# A helical minibinder against ArdA

The binder covers a patch of ArdA, an antirestriction protein from Cutibacterium avidum, where short strands meet loops and helices. This surface mixes exposed aromatic and aliphatic side chains with acidic groups and open backbone.

Target sequence (possibly a single domain): MTTTTMPLKIWPGCLACYNSGRLVGAWIDASEAGELTIAKLHELAGVPQRADCEEIWCLDGDGPWPDFHEMGLAEAQEWADAYAEVEPWLWPALSAWMASGAYVAAGHGSVPVPSDFIDHLHGEFDSWGDFVDHWLTETDYFDHWPDTAKTYFDHEKFGRDLAYDFTTVSSPSGGVYVFSKP

Starting binder, 64 residues: MSEAMRVYREAKEVVKASDNSEEGWEAAEKALLDYREKYGDDEDFKRARQALLYLRERYEAERR

This is the structural model for those sequences.
Amino acid sequence: MTTTTMPLKIWPGCLACYNSGRLVGAWIDASEAGELTIAKLHELAGVPQRADCEEIWCLDGDGPWPDFHEMGLAEAQEWADAYAEVEPWLWPALSAWMASGAYVAAGHGSVPVPSDFIDHLHGEFDSWGDFVDHWLTETDYFDHWPDTAKTYFDHEKFGRDLAYDFTTVSSPSGGVYVFSKP
Amino acid sequence: MSEAMRVYREAKEVVKASDNSEEGWEAAEKALLDYREKYGDDEDFKRARQALLYLRERYEAERR
Repeated sequence: MTTTTMPLKIWPGCLACYNSGRLVGAWIDASEAGELTIAKLHELAGVPQRADCEEIWCLDGDGPWPDFHEMGLAEAQEWADAYAEVEPWLWPALSAWMASGAYVAAGHGSVPVPSDFIDHLHGEFDSWGDFVDHWLTETDYFDHWPDTAKTYFDHEKFGRDLAYDFTTVSSPSGGVYVFSKP
Repeated sequence: MSEAMRVYREAKEVVKASDNSEEGWEAAEKALLDYREKYGDDEDFKRARQALLYLRERYEAERR
């Protein structure tokens, strides 16, 4: 059973009001950021707009943000668009990937590129060892190995060496998300 | 930063630190009441309280 509700929320505020010591804003879905106007914001907050009320700034957020920071509406919309391209059950993995530092956005901002996330994600596993078993199976690693050679295979050492190519992040269910390194 | 925003953020952090516990919400309510006692029941207090109540309803819904 999966909810389709946008998980990222923002609290956009009127910047002029905020700078004058007034708290004027409202919770909305991040997906509504691009259509939000200052007039609509004041309507939602129940506060008449003044002539100097022009700029909106997102002062808080809630939901599975990797590490929320204050932002403008355009960036909030980009976050919503990125999460919308990812299946809902993968949103915790996306947030974990971003928070882990595995995605380096130098010169590109902090918003994830969904295709990059999908390309790096291998899934959720009960443990690193379970992923190693999965990897050995998927690559058909023991193809043409004699049975006797397999009995001497050091799974623990192999797993430690394999870990250099992957990032693992604890999942909410107690397992691990596994990502390729770039 | 407005005083109401500061109290809102303080209250939210208390709840988050308590892992959404009843004790955490009681402490958050106390912070809001201290603001009201000091600054009065103005429109900024009402908006800060509304913002926090939205989160309470959202977190309660997530628990089932």

The binder's first helix lies against target Y18, L23 and L59–D62, while its third runs from target R22 past W11 and W27 to K9. All structures, and all verdicts on binding, are computed rather than measured. Each round swaps binder residues in the running best, initially the starting design.

## Round 1: A51K+R58F

In the third helix, A51 packs against target W11, with a backbone hydrogen bond to W27. R58 pairs with target D62, hydrogen-bonds to the P7 backbone and lies against the like-charged K9. Introducing A51K+R58F is predicted to lower binding sharply. No reliable complex emerges. Lysine may crowd the tryptophans and phenylalanine cannot form arginine's polar bonds, but the effects cannot be separated.

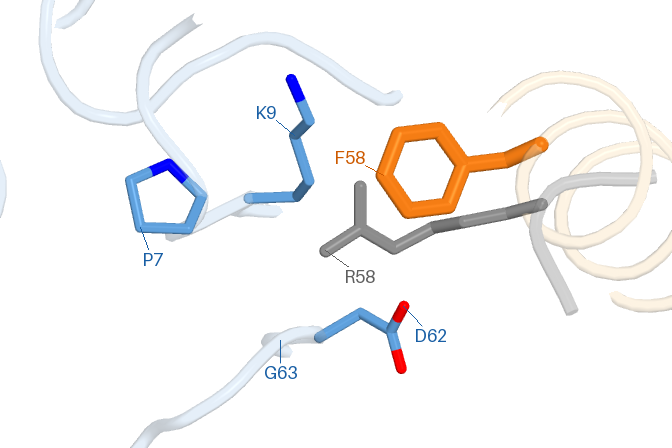
R58F near target P7, K9 and D62, with the old side chain gray, the new one orange and target residues blue. Dashes in these pictures mark polar contacts in a single prediction; the description keeps to bonds found in a majority of the models.

## Round 2: E43P

E43, early in the third helix, only grazes target R22. Scoring places E43P about level with the running best in predicted binding, and the swap is not kept. Proline makes no lasting contact, and binder K12 loses its hydrogen bond to target G61. The glutamate apparently contributes little.

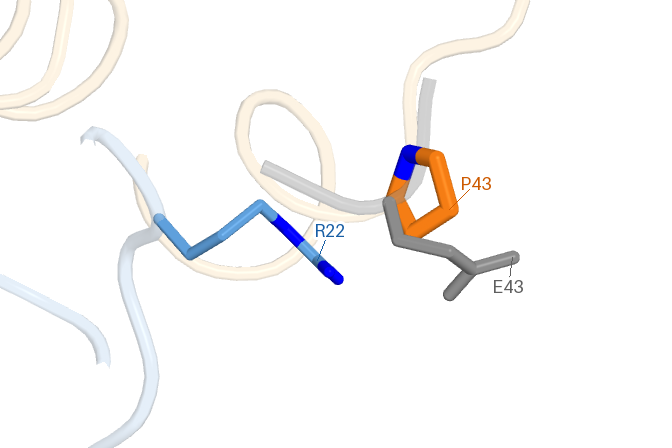
E43P near target R22.

## Round 3: Y8I

Y8, in the first helix, rests on target D60 and hydrogen-bonds to it. In the Y8I variant, predicted recognition is far poorer. Isoleucine, shorter and lacking a hydroxyl, scarcely reaches target L23 and D60. Binder M1, S2 and M5 lose packing around target Y18 and G21, despite new contacts elsewhere, suggesting that tyrosine helps seat the helix.

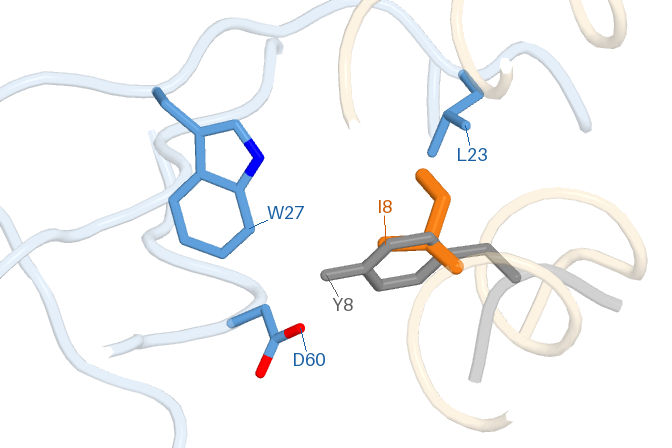
Y8I with target L23, W27 and D60.

## Round 4: E43A+L55P

E43 skims target R22, while L55, further along the third helix, packs against target W27 and D62. Predicted affinity following E43A+L55P decreases steeply, with no dependable pose. A mid-helix proline, which disrupts backbone hydrogen bonding, is the likelier cause, although neither swap is tested alone.

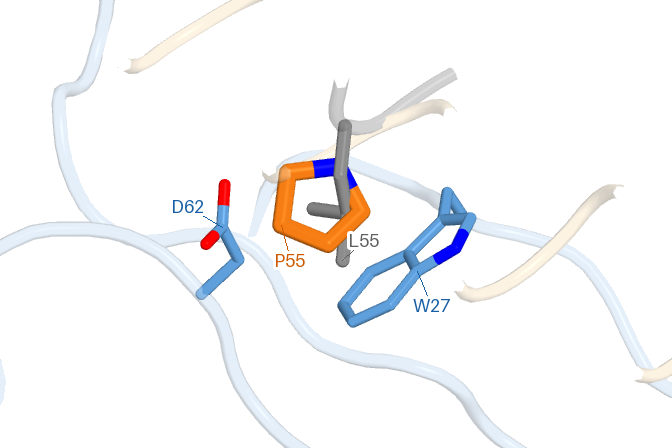
L55P with target W27 and D62.

## Round 5: A48R

A48, in the third helix, lightly touches target L23. Per the model, A48R probably lowers affinity greatly. The variant has no convincing pose, perhaps because a long, charged side chain cannot fit where the helix approaches this hydrophobic surface.

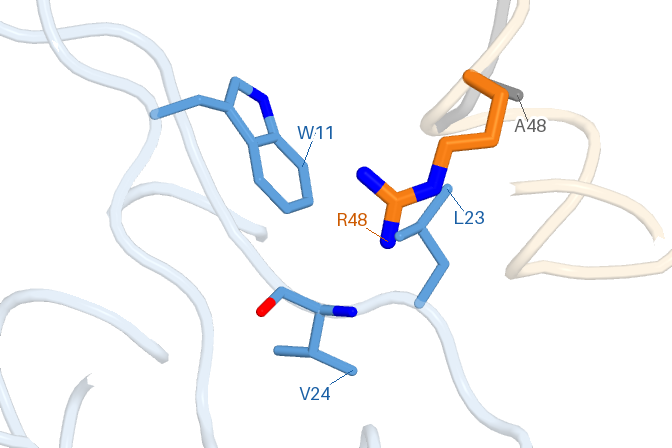
A48R laid onto the earlier design's pose, with target W11, L23 and V24.

## Round 6: E43W

This swap again replaces the glutamate at the fringe of target R22. Introducing E43W is expected to weaken binding substantially. Tryptophan packs against target L23, V24 and V47, but binder R47 loses its hydrogen bond to target L23, and binder A51 leaves target W11. Since proline is tolerated here, the large ring probably gains its contacts by displacing the helix.

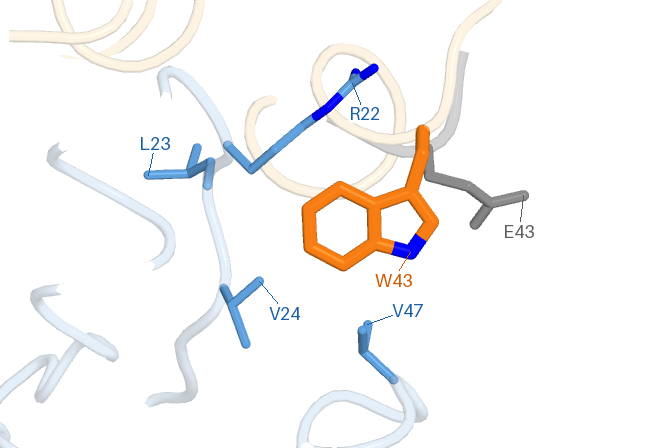
E43W with target R22, L23, V24 and V47.

## Round 7: R47D

R47, in the third helix, packs against target L23 and V47 and hydrogen-bonds to the L23 backbone. R47D scores far below the running best in predicted binding. Aspartate retains the L23 contacts and forms a salt bridge with target R22. However, binder D44 loses its R22 packing and L23 hydrogen bond, and binder A51 leaves target W11. Acids one turn apart may repel each other and unsettle this region.

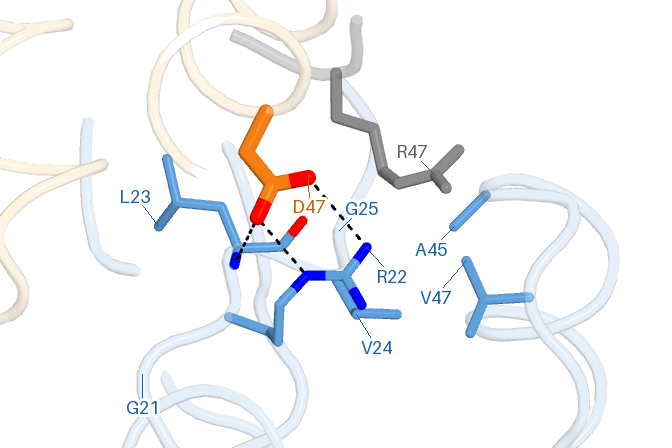
R47D with target R22, L23, V24 and V47.

## Round 8: A4F+L55R

A4, in the first helix, packs against target L23, and L55 against target W27 and D62. In the A4F+L55R variant, modelled recognition is much poorer, and no reliable pose is found. Either a bulky ring at position 4 or a charge against the target's tryptophan could be responsible.

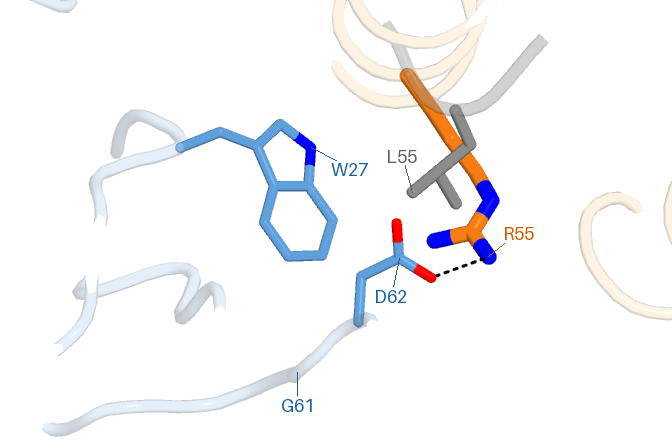
L55R with target W27, G61 and D62.

## Round 9: D44N

D44, in the third helix, packs against target R22 and L23, forming a salt bridge with the former and a hydrogen bond to the latter's backbone. Predicted affinity following D44N increases, and this variant becomes the running best. Asparagine gives up the salt bridge but hydrogen-bonds to the backbone of both target G21 and L23. Binder K12 also gains a salt bridge with target D62. An amide can donate hydrogen bonds as well as accept them, which probably suits this loop better than a carboxylate.

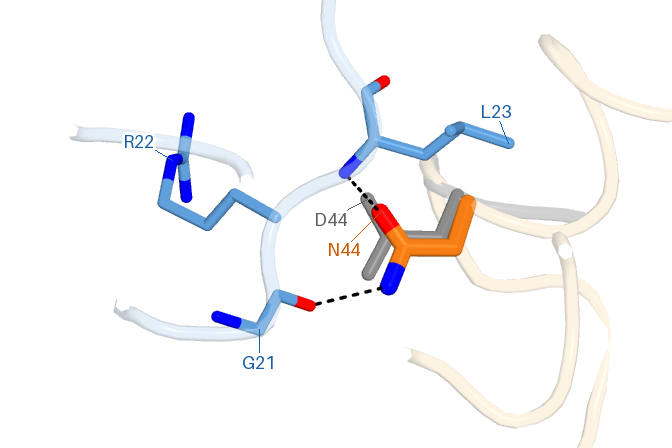
D44N with target G21, R22 and L23.

## Round 10: M5I+R47F

M5, in the first helix, packs against target Y18 and L23. R47 now lies against target L23 and V24, still bonded to the L23 backbone. Per the model, M5I+R47F probably lowers affinity severely. No trustworthy complex forms. Branched isoleucine and rigid phenylalanine may each fit less well than the flexible chains they replace.

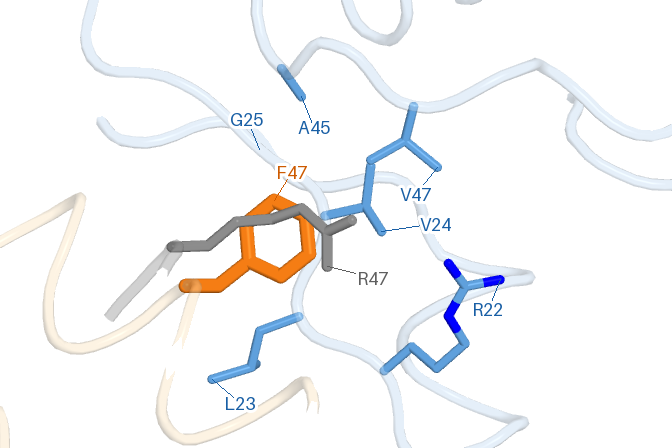
R47F with target L23, V24, A45 and V47.

## Round 11: S2P+K12R

S2, just before the first helix, now only brushes target G21 and L23. K12, within that helix, pairs with target D60 and D62 and hydrogen-bonds to the G61 backbone. Introducing S2P+K12R is predicted to raise binding, and both swaps join D44N in the running best. Proline packs against target Y18 and G21, and arginine keeps lysine's partners, though binder Y59 loses contact with target D62. Proline may steady the helix start and arginine may span the acids better, but neither can be credited alone.

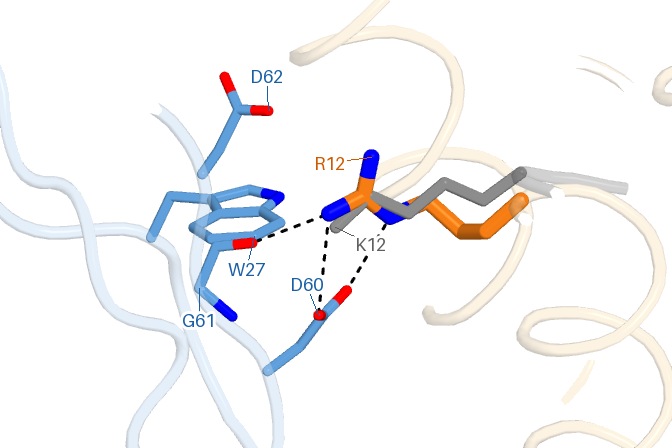
K12R with target D60, G61 and D62.

## Round 12: R47V

R47 now hydrogen-bonds to the backbone of target L23 and A45 and packs against L23. Scoring puts R47V roughly level with the running best in predicted binding, so arginine stays. Valine loses the hydrogen bonds but packs against target W11 and L23. Hydrophobic contact apparently compensates, so positive charge seems dispensable here, at least alongside binder N44.

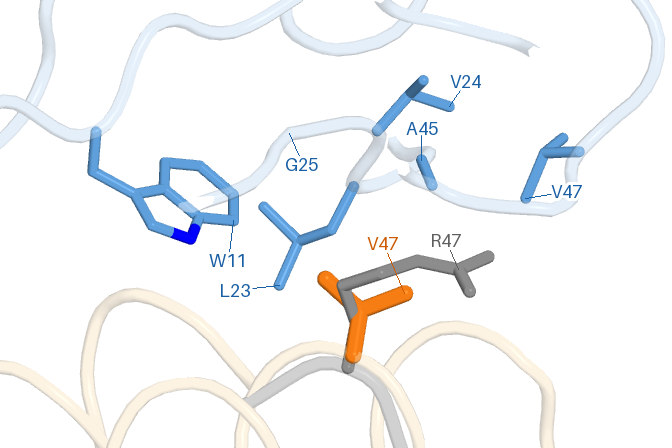
R47V with target W11, L23 and A45.

## Round 13: L52F

L52, in the third helix, has no persistent target contact. In the L52F variant, predicted recognition is about equal to that of the running best, which stands. Phenylalanine also stays clear of the target, which likely explains the tolerance.

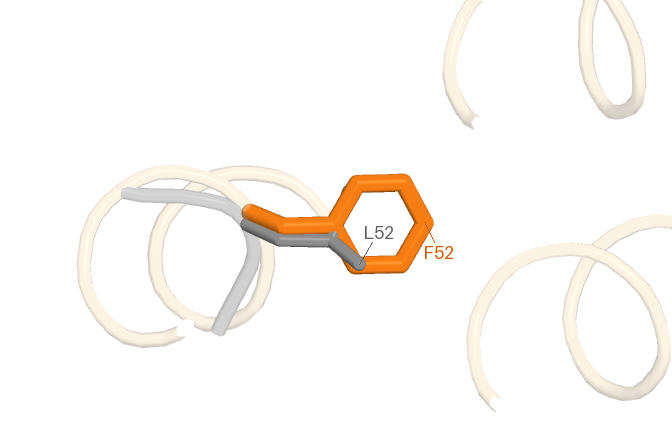
L52F, with no target residue close enough to draw.

## Round 14: A17E

A17, in the first helix, lies outside the interface. Predicted affinity following A17E is essentially maintained, and the swap is set aside. The added charge finds no steady partner on the target.

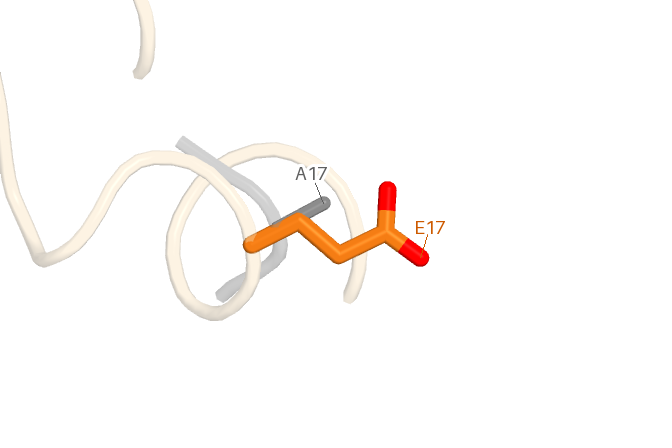
A17E, with no target residue nearby.

## Round 15: D19G

D19, in the loop after the first helix, does not engage the target. Per the model, D19G probably does little to affinity, and it is not adopted. Glycine makes no contact either, and any added flexibility seems harmless.

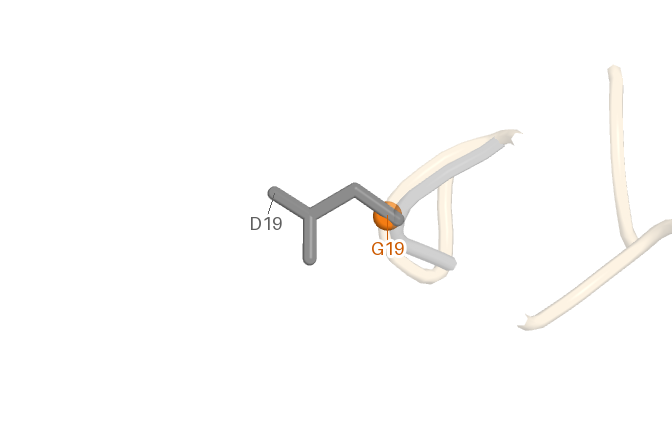
D19G, with no target residue in view.

## Round 16: P2K+R58M

P2 packs against target Y18 and G21, while R58 bonds to target D62 and the P7 backbone, beside K9. Introducing P2K+R58M is predicted to lower binding greatly. Lysine packs against target Y18 and N19, but binder M1 loses Y18. Methionine merely grazes target K9, without arginine's polar bonds. Either end of the interface could account for the drop.

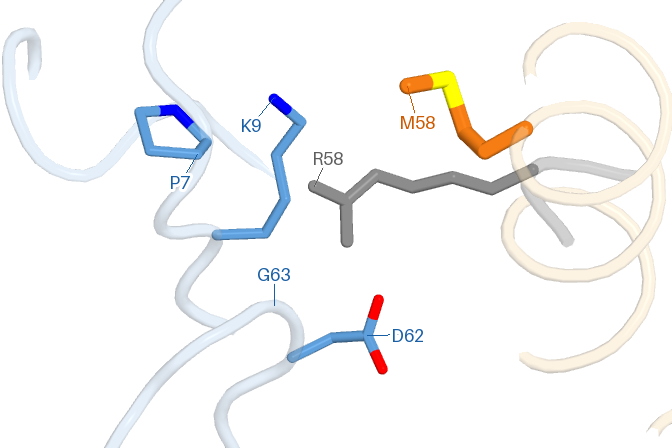
R58M with target P7, K9 and D62.

## Round 17: F45I

F45, in the third helix, makes no stable contact with the target. F45I scores about level with the running best in predicted binding and is not carried forward. Isoleucine likewise stays off the interface, and the binder appears to accommodate the smaller hydrophobic group.

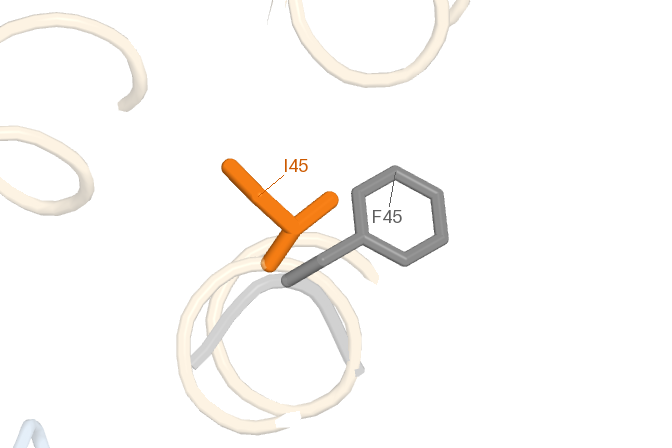
F45I, with no target residue close enough to show.

## The resulting design

The overall best comes from round 11 and carries S2P+K12R+D44N. It is predicted to bind far better than the starting design, with a confidently modelled interface.

Its sequence: MPEAMRVYREAREVVKASDNSEEGWEAAEKALLDYREKYGDDENFKRARQALLYLRERYEAERR

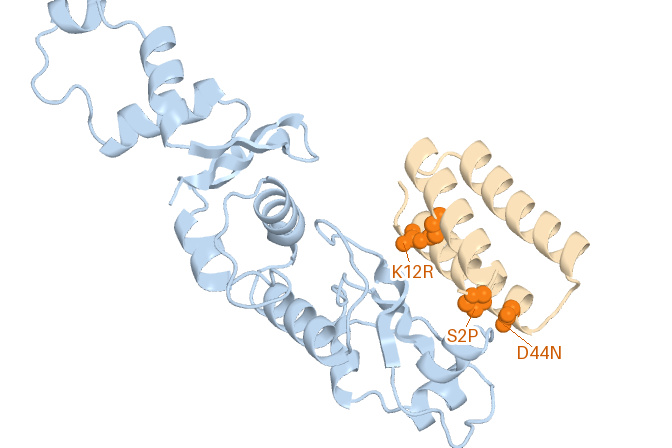
The final complex, with the target pale blue, the binder pale orange and side chains that differ from the start as orange spheres.

## What this target wants

At the target's D60–D62 stretch, the predictions favor hydrogen-bond donors and positive charge: tyrosine at binder position 8 and arginines at 12 and 58, with binder R9 reaching the target's L59 backbone and E70. At the target's G21–L23 loop, they favor a neutral amide over an acid at binder position 44, with arginine or valine at 47.

The favored design covers target Y18 with binder M1, P2 and M5, and target W11 and W27 with binder A51, Y54 and L55. It keeps alanines at binder positions 4 and 48, near target L23. Evidence for positions 2, 4, 5, 12, 51, 55 and 58 comes only from paired swaps, so their individual requirements are less certain.

The predictions disfavor isoleucine at binder position 8, tryptophan at 43, aspartate at 47 alongside D44, arginine at 48 and probably proline in the middle of the third helix. The swaps tried at 17, 19, 45 and 52, away from the target, matter little. A new contact appears to help only when the surrounding interface stays seated.